# Designing an antibody Fv against a DUF2493 domain-containing protein

How can an antibody grip a surface that mixes opposite charges with small, uncharged residues? This site on a DUF2493 domain-containing protein poses that problem, with basic and acidic side chains on its helices and aspartates in a neighboring loop.

Target sequence: MRVLVCGGRHWSDKAPIRNVLNLIPKIEVLIEGEARGADRLAKKVAGKRKIPVKELSAKWDKHGKAAGPIRNRKMLDEGDPDIVLAFHRNLEKSKGTRDMLQKAVSEGVPAAVCRE

Starting Fv: VH: EVQLQQSGPELVQPGASVKISCKTSGYDISFHATHWVKQSHGKSLEWIGGIYVRRGFISYKQSFKDKATLTVDKSSSTAYMELNSLTSEDSAVYYCATKNFDYWGQGTLVTVSA VL: DILLTQSPAILSVSPGERVSFSCRASQSVEVDLHWFQQRINGSPRLLIEYISTRASGIPSRFSGSGSGTDFTLTINSVESEDIADYYCQQQKNKPITFGSGTKLEIK

The two are predicted to dock like this:
Amino acid sequence: MRVLVCGGRHWSDKAPIRNVLNLIPKIEVLIEGEARGADRLAKKVAGKRKIPVKELSAKWDKHGKAAGPIRNRKMLDEGDPDIVLAFHRNLEKSKGTRDMLQKAVSEGVPAAVCRE
Amino acid sequence: EVQLQQSGPELVQPGASVKISCKTSGYDISFHATHWVKQSHGKSLEWIGGIYVRRGFISYKQSFKDKATLTVDKSSSTAYMELNSLTSEDSAVYYCATKNFDYWGQGTLVTVSA
Amino acid sequence: DILLTQSPAILSVSPGERVSFSCRASQSVEVDLHWFQQRINGSPRLLIEYISTRASGIPSRFSGSGSGTDFTLTINSVESEDIADYYCQQQKNKPITFGSGTKLEIK
């Protein structure tokens, strides 16, 4: 299973990420966008489990305000995830996480949100 | 290199159906979406729908749900669009395109005789 | 459906001139606004994605700007190969929609 992780830049707790990833029997690759918080924590959790990680960073200097949406599209295109997992306490405050979820749903990719 | 090669022009009778092919190369059609777009003579581009093979997910513009049927044959890397119950309003050039519209087929002219 | 209105319908300019194409959306498309070129007898060609990012192989004379509902495509110095129709497109909401188009002519 190919797993894309996104979420809050202030997400600080590895435990929910580890617990959700442990529910997936075989993770072929973890796809993340190199943001602070959830993305970096997911990368660390995957590293300890020797799960391959596909990193796709936003290029803010090149794309400005569009860097996040462009990176999110690439995560779907190049990552080809089976599921999107978002770790965010308050989706109303995250344009980037909402954009990722909207793109996933618009292409028929299952998505789940973990608030805690 | 990515290429989309469409089937040739079609001249058809009203009420008939036509099936347009879009053969892809340079990428794995199973992991990408294929979009279909209509352009009537002298008019703008109109999105018909997109097929996302890996998910078995098809999205249609509402006005095309009963007109167009999108399919993919993975083994031949070919996307198809079938248009049914043709009328003169269906006379147009039809394009296939990649998920992000960065590559397009050459277009297929469909002419529905009066 | 999000309506994209392009103006003017026809631009007629001399080689070397600066031209601007306008695209207005009926509601915000955020950054999900893209531009296409279609030469006579040709397929659409992606020029600009996400307002201002040039697609691969697109000359630097093409640039894009705008936000929300008002967008502009600019050619800084028009060349004869730029004779084409130009379309904006939004992918923020399904159905994906294209603008009405602007035809560029060279005097």

All structures and binding effects here come from a prediction model, not from experiments. Numbering runs sequentially along each chain rather than by an antibody scheme. Binder residues are labelled VH or VL, and the rest belong to the target. Each step modifies the baseline, the best design so far.

## Step 1: VH H32N, K99H and N100E

Q: What follows from one swap in CDR-H1 and two in CDR-H3?

A: Computed binding falls steeply, with no reliable pose. In the baseline, VH Lys99 forms salt bridges with Asp77 and Glu107, VH Asn100 hydrogen-bonds to Arg73 and Asp77, and VH His32 makes no steady contact. Trading a positive charge for a negative one near these acids may be the trouble.

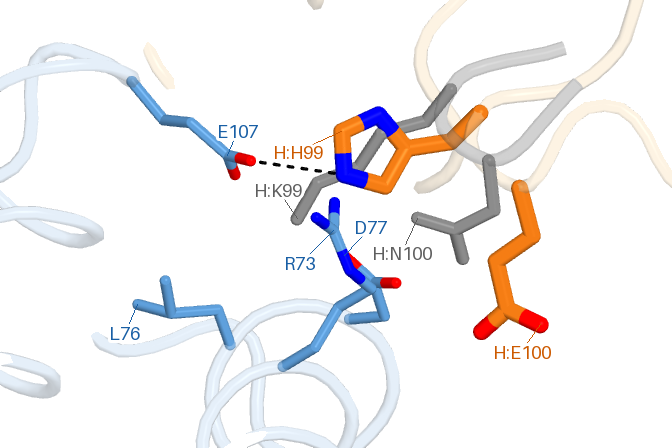
VH K99H and N100E near Arg73, Asp77 and Glu107, with old side chains gray, new ones orange and target residues blue. Throughout, dashed lines are the polar contacts of just the one model drawn; only those that persist from model to model count as bonds in the text.

## Step 2: VH R55P and F57L, VL T53Q

Q: How do these swaps in CDR-H2 and CDR-L2 fare?

A: The design is far less likely to bind, by the model, which cannot place it confidently. Proline cannot reproduce VH Arg55's salt bridge to Asp82 or its hydrogen bond to Pro81's backbone. The swaps also replace VH Phe57's ring against Ser106, Glu107 and Gly108, and VL Thr53, which hydrogen-bonds to His63. Any could contribute.

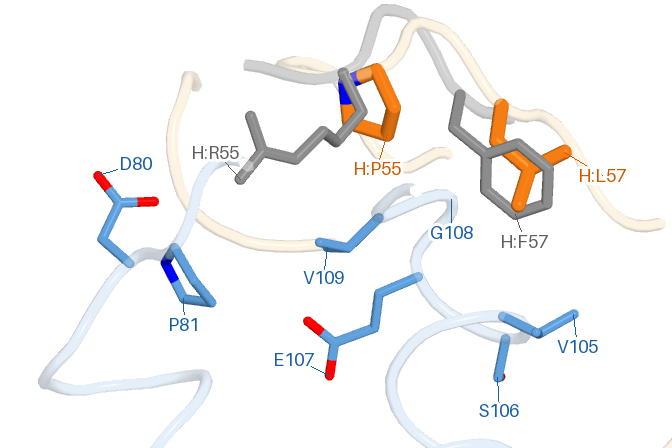
VH R55P and F57L near Pro81 and Ser106 through Val109.

## Step 3: VH F57Y

Q: What does a hydroxyl on this CDR-H2 ring do?

A: It is predicted to boost binding, and VH Tyr57 enters the baseline. Both rings lie against Ser106, Glu107 and Gly108, so the contacts leave the gain unexplained.

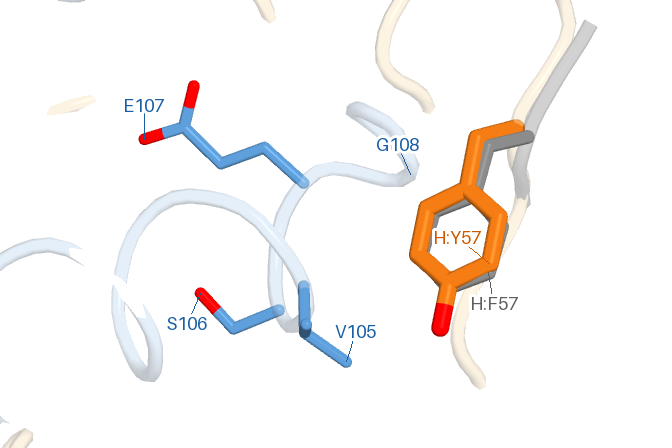
VH F57Y beside Ser106, Glu107 and Gly108.

## Step 4: VL Y50W

Q: What comes of a larger ring in CDR-L2?

A: This variant is predicted to bind more weakly. Tryptophan keeps tyrosine's packing against Pro69, Ile70 and Arg73 but loses Ala66. Arg73 exchanges its salt bridge with VL Glu49 for one with VL Asp32, suggesting that the ring disturbs its neighbors here.

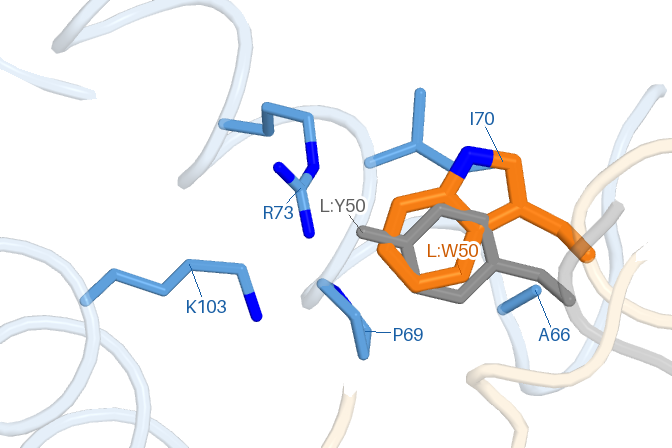
VL Y50W beside Ala66, Pro69, Ile70 and Arg73.

## Step 5: VL V31R

Q: How does arginine compare with valine in CDR-L1?

A: It is inferior by the score. Valine nestles against Lys65, Ala66 and Pro69, whereas arginine touches only Lys65, and VL Thr53 loses its bond to His63. A compact, nonpolar group probably suits this patch better.

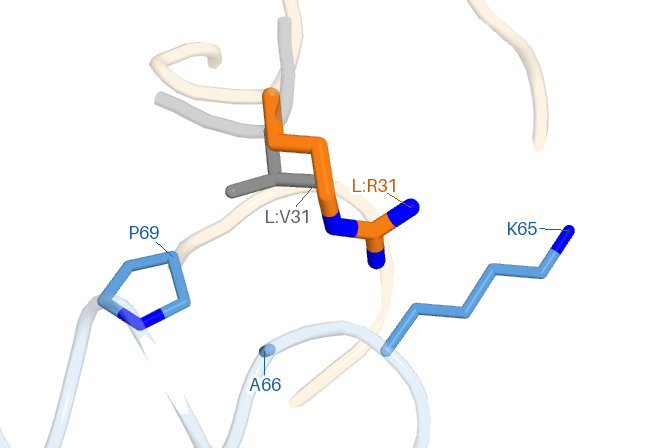
VL V31R near Lys65, Ala66 and Pro69.

## Step 6: VH F31M, VL T53K and N93E

Q: What happens when CDR-H1, CDR-L2 and CDR-L3 change together?

A: Computed binding goes down sharply, leaving the pose uncertain. Beforehand, VH Phe31 rests on Asp80, while VL Thr53 and VL Asn93 hydrogen-bond to His63 and Gln102, respectively. Charging these neutral partners may hurt, but no swap is isolated.

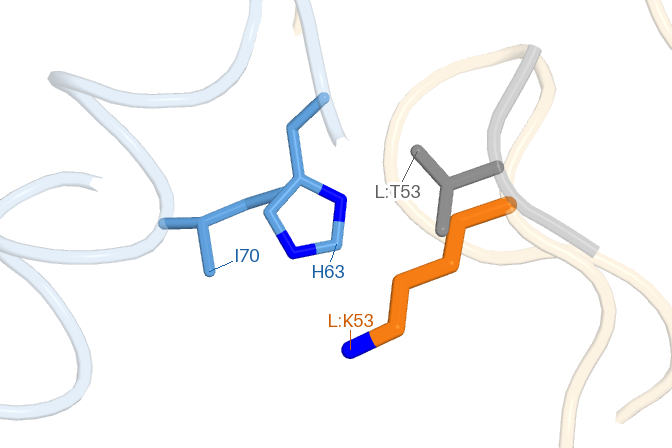
VL T53K near His63 and Ile70.

## Step 7: VH F31I and R54K, VL Y50T

Q: What is the effect of three smaller side chains?

A: They are predicted to diminish binding greatly, and no dependable pose emerges. VH Phe31 and VH Arg54 both contact Asp80 in the baseline. Lysine preserves the charge, but threonine can hardly cover VL Tyr50's patch from Ala66 to Arg73, making it a plausible suspect.

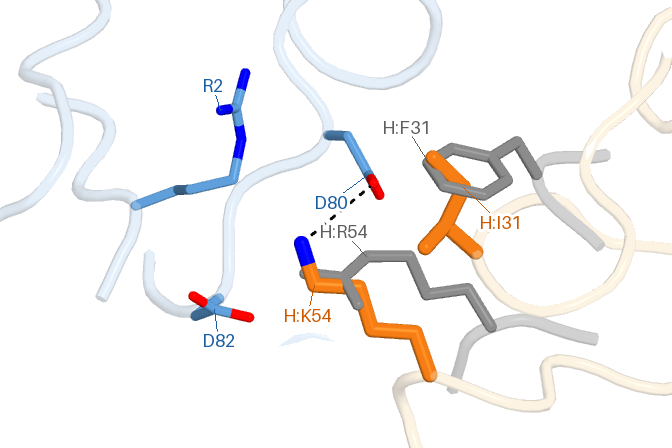
VH R54K and F31I near Asp80 and Asp82.

## Step 8: VH R54S and R55K

Q: What follows from replacing both CDR-H2 arginines?

A: The Fv is less likely to bind, by the model. VH Ser54 hydrogen-bonds to Asp80 but gives up salt bridges to Asp80 and Asp82. VH Lys55 pairs with both acids while losing contact with Gly108. The acidic loop seems to prefer two positive partners.

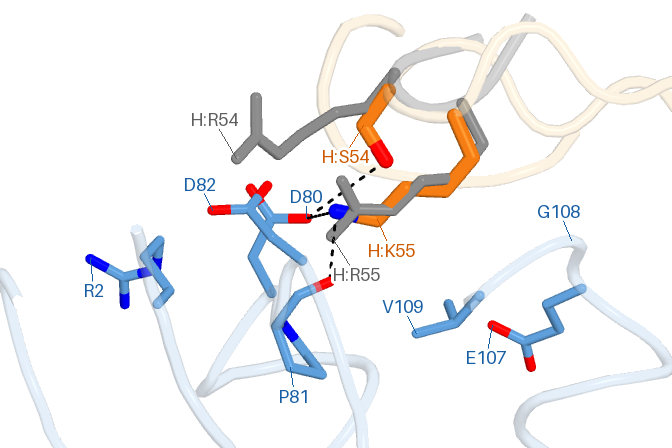
VH R55K and R54S near Asp80, Pro81 and Asp82.

## Step 9: VH N100H, VL D32E and Y50W

Q: How do these swaps in CDR-H3, CDR-L1 and CDR-L2 play out?

A: The combination is predicted to bind more tightly and becomes the baseline. VH His100 retains packing on Arg73 and a hydrogen bond to Asp77. VL Glu32 still pairs with Lys103, close to the like-charged Asp99. Unlike in step 4, VL Trp50 reaches Ala66 as well as Pro69, Ile70 and Arg73, so its fit may depend on its companions. No single swap can take the credit.

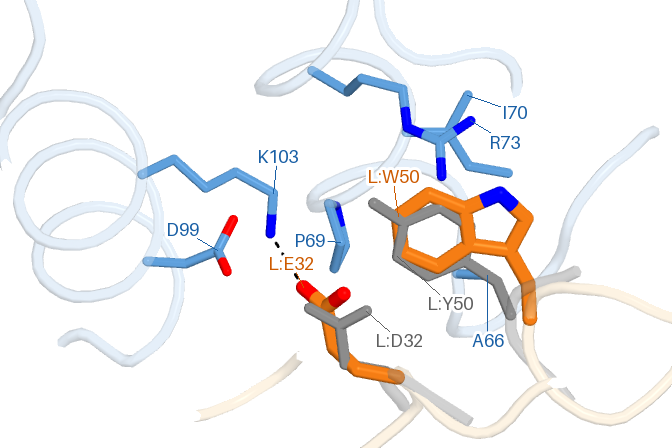
VL Y50W and D32E near Ala66, Pro69, Ile70, Arg73, Asp99 and Lys103.

## Step 10: VH F31Y and K99D, VL E49G

Q: What results from changing CDR-H1, CDR-H3 and the VL framework?

A: This design is far inferior by the score and lacks a trustworthy pose. VH Asp99 would face Asp77 and Glu107, probably turning attraction into repulsion. Glycine removes VL Glu49's salt bridge to Arg73, while the ring beside Asp80 merely gains a hydroxyl.

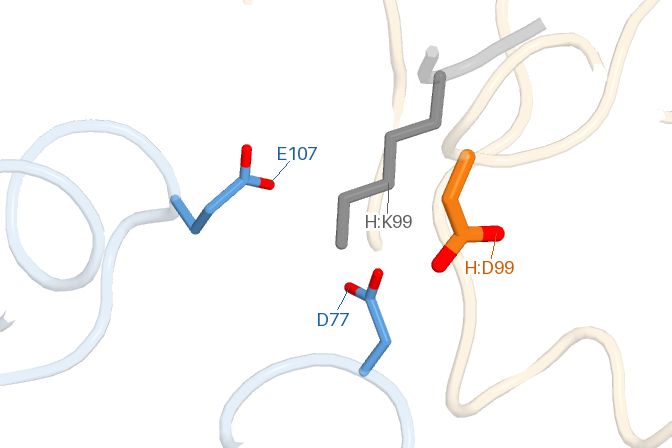
VH K99D near Asp77 and Glu107.

## Step 11: VH Y52I and R55L, VL W50Y

Q: How do aliphatic residues in CDR-H2 and tyrosine in CDR-L2 fare?

A: Computed binding drops heavily, with no convincing pose. The swaps replace VH Tyr52's ring on Glu107 and shrink the VL ring on Pro69 and Ile70. Leucine also lacks the polar tip with which VH Arg55 holds Pro81 and Asp82, a likely cost.

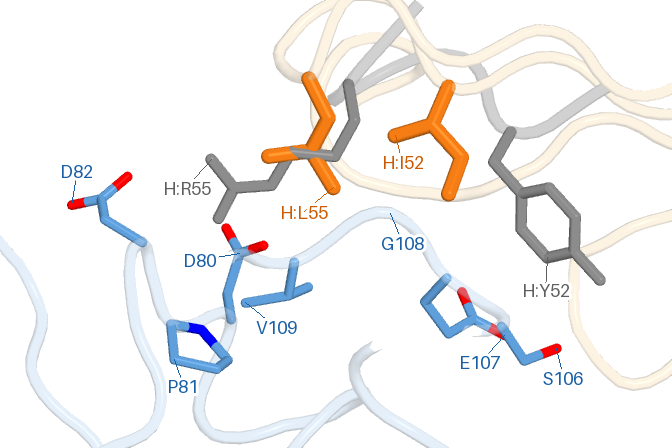
VH R55L and Y52I near Pro81, Asp82 and Glu107.

## Step 12: VH Y52K and H100W, VL K94L

Q: What do these swaps in CDR-H2, CDR-H3 and CDR-L3 bring?

A: They are predicted to diminish binding. VH Lys52 leaves Glu107 for a salt bridge with Asp80, and VH Trp100 adds packing on Lys74 and Asp77. However, VH Arg55 loses its bonds to Pro81 and Asp82, and VL Leu94 only grazes Ser106, whose backbone the lysine hydrogen-bonded. These losses may outweigh the gains.

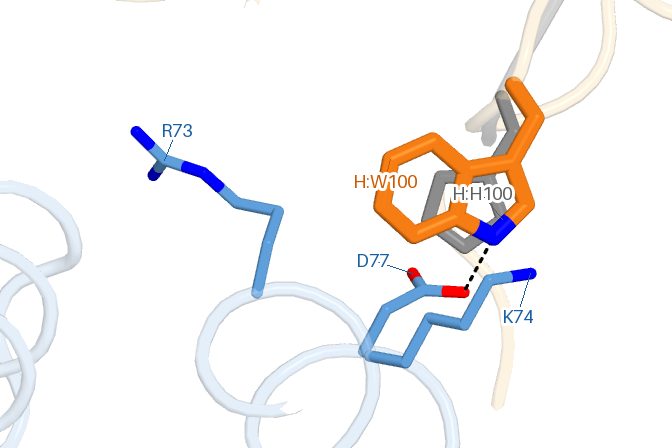
VH H100W near Arg73, Lys74 and Asp77, with the old binder laid onto the new pose.

## Step 13: VH R54K, VL I96W

Q: What do lysine in CDR-H2 and tryptophan in CDR-L3 do together?

A: The pair is superior by the score and joins the baseline. VH Lys54 preserves the salt bridges to Asp80 and Asp82. VL Trp96 reaches Ser106, where isoleucine made no steady contact, and VL Lys94 now packs there too. Fuller packing may explain the gain, though neither swap is tested alone.

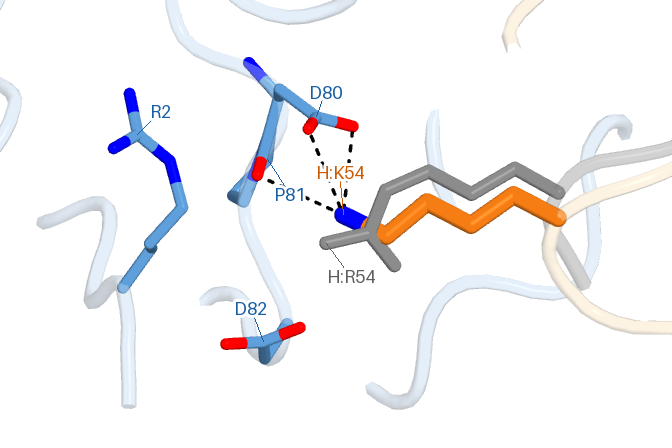
VH R54K near Asp80 and Asp82.

## Step 14: VH Y57T, VL V31D

Q: What happens with threonine in CDR-H2 and aspartate in CDR-L1?

A: Binding is much less likely, by the model, and the pose is unresolved. Threonine removes the ring lying along Ser106 to Gly108. Aspartate replaces VL Val31 against Lys65, Ala66 and Pro69, putting charge on a partly nonpolar patch. Either could be responsible.

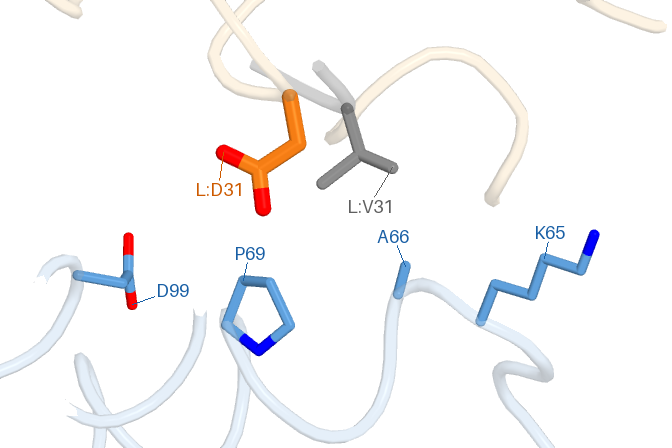
VL V31D near Lys65, Ala66 and Pro69.

## Step 15: VH F31P

Q: What does proline do in CDR-H1?

A: Computed binding stays about level, so the baseline stands. Phenylalanine by now only brushes Asp80, and proline makes no lasting contact. The ring appears dispensable here.

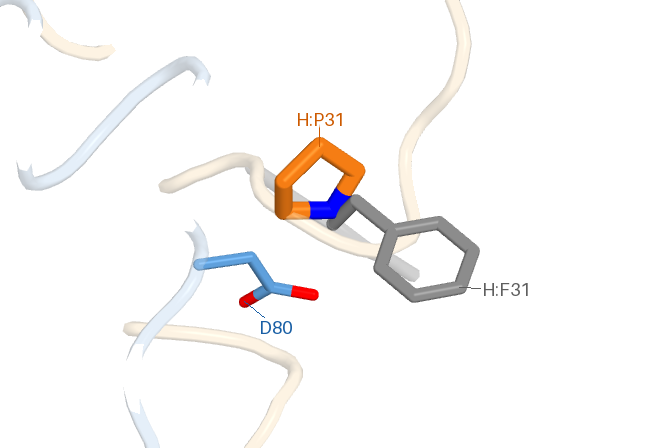
VH F31P near Asp80.

## Step 16: VH Y57F

Q: What does removing this CDR-H2 hydroxyl do?

A: Predicted binding is essentially unchanged, and tyrosine stays. Either ring covers Ser106, Glu107 and Gly108, so the hydroxyl's advantage in step 3 seems to depend on context.

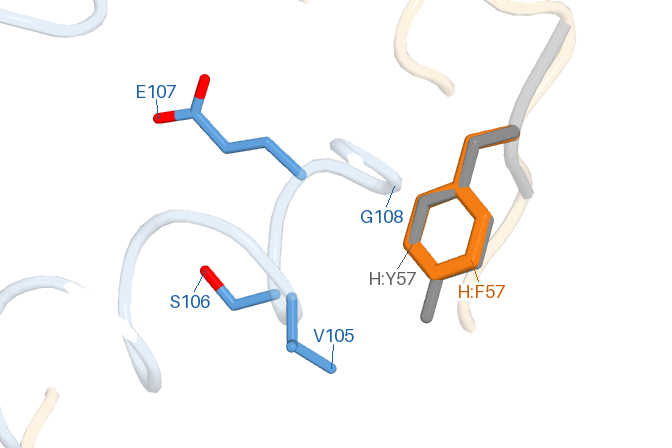
VH Y57F beside Ser106, Glu107 and Gly108.

## Step 17: VH H100W

Q: How does tryptophan alone compare with histidine in CDR-H3?

A: The variant is predicted to bind more weakly. Both residues pack against Arg73 and Asp77 and hydrogen-bond to Asp77, so the contacts offer no explanation. The extra bulk may fit poorly.

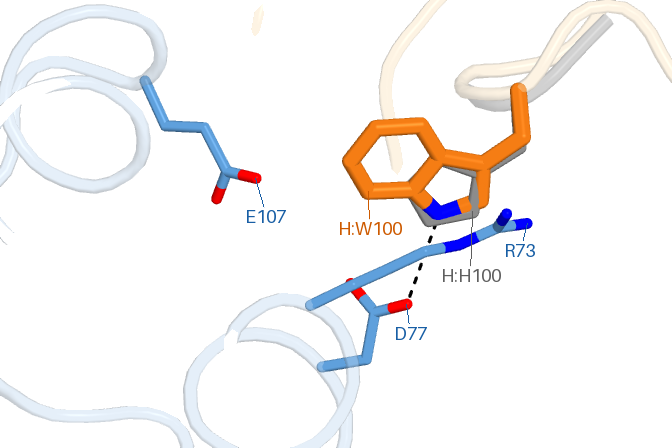
VH H100W near Arg73, Asp77 and Glu107.

## The final design

The best design is that of step 13, carrying VH R54K, F57Y and N100H with VL D32E, Y50W and I96W. It is far superior to the start by the score, and its interface is confidently predicted.

Final Fv: VH: EVQLQQSGPELVQPGASVKISCKTSGYDISFHATHWVKQSHGKSLEWIGGIYVKRGYISYKQSFKDKATLTVDKSSSTAYMELNSLTSEDSAVYYCATKHFDYWGQGTLVTVSA VL: DILLTQSPAILSVSPGERVSFSCRASQSVEVELHWFQQRINGSPRLLIEWISTRASGIPSRFSGSGSGTDFTLTINSVESEDIADYYCQQQKNKPWTFGSGTKLEIK

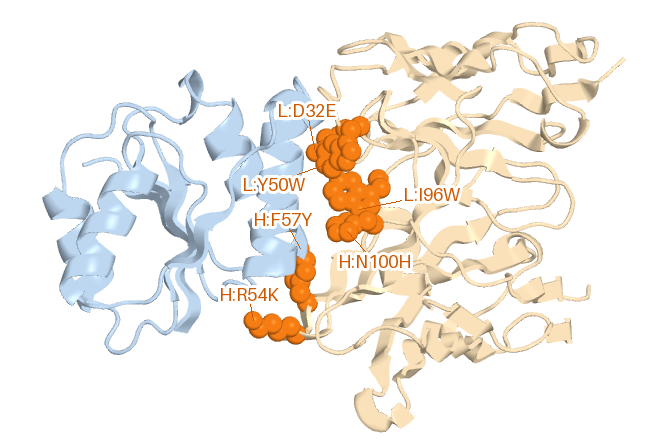
The final complex, with the target pale blue, the binder pale orange and side chains that differ from the start as orange spheres.

## What this target wants

The predictions favor positive side chains at VH 54 and 55 for Asp80 and Asp82, and VH Lys99 for Asp77 and Glu107. Acids at VL 32 and 49 answer Lys103 and Arg73, while the modestly sized VH His100 hydrogen-bonds to Asp77.

Packing matters alongside charge. The favored design has aromatic rings at VH 52, VH 57 and VL 96 around Ser106 to Gly108, with VL Lys94 bonding to Ser106's backbone. A ring at VL 50 and a compact VL Val31 cover the patch around Pro69, although tryptophan at VL 50 is favored only with accompanying swaps.

The predictions argue against arginine at VL 31 and tryptophan at VH 100. Less certainly, because those swaps come in groups, they discourage removing the salt-bridging charges or replacing the rings at VH 52, VH 57 and VL 50 with nonaromatic side chains.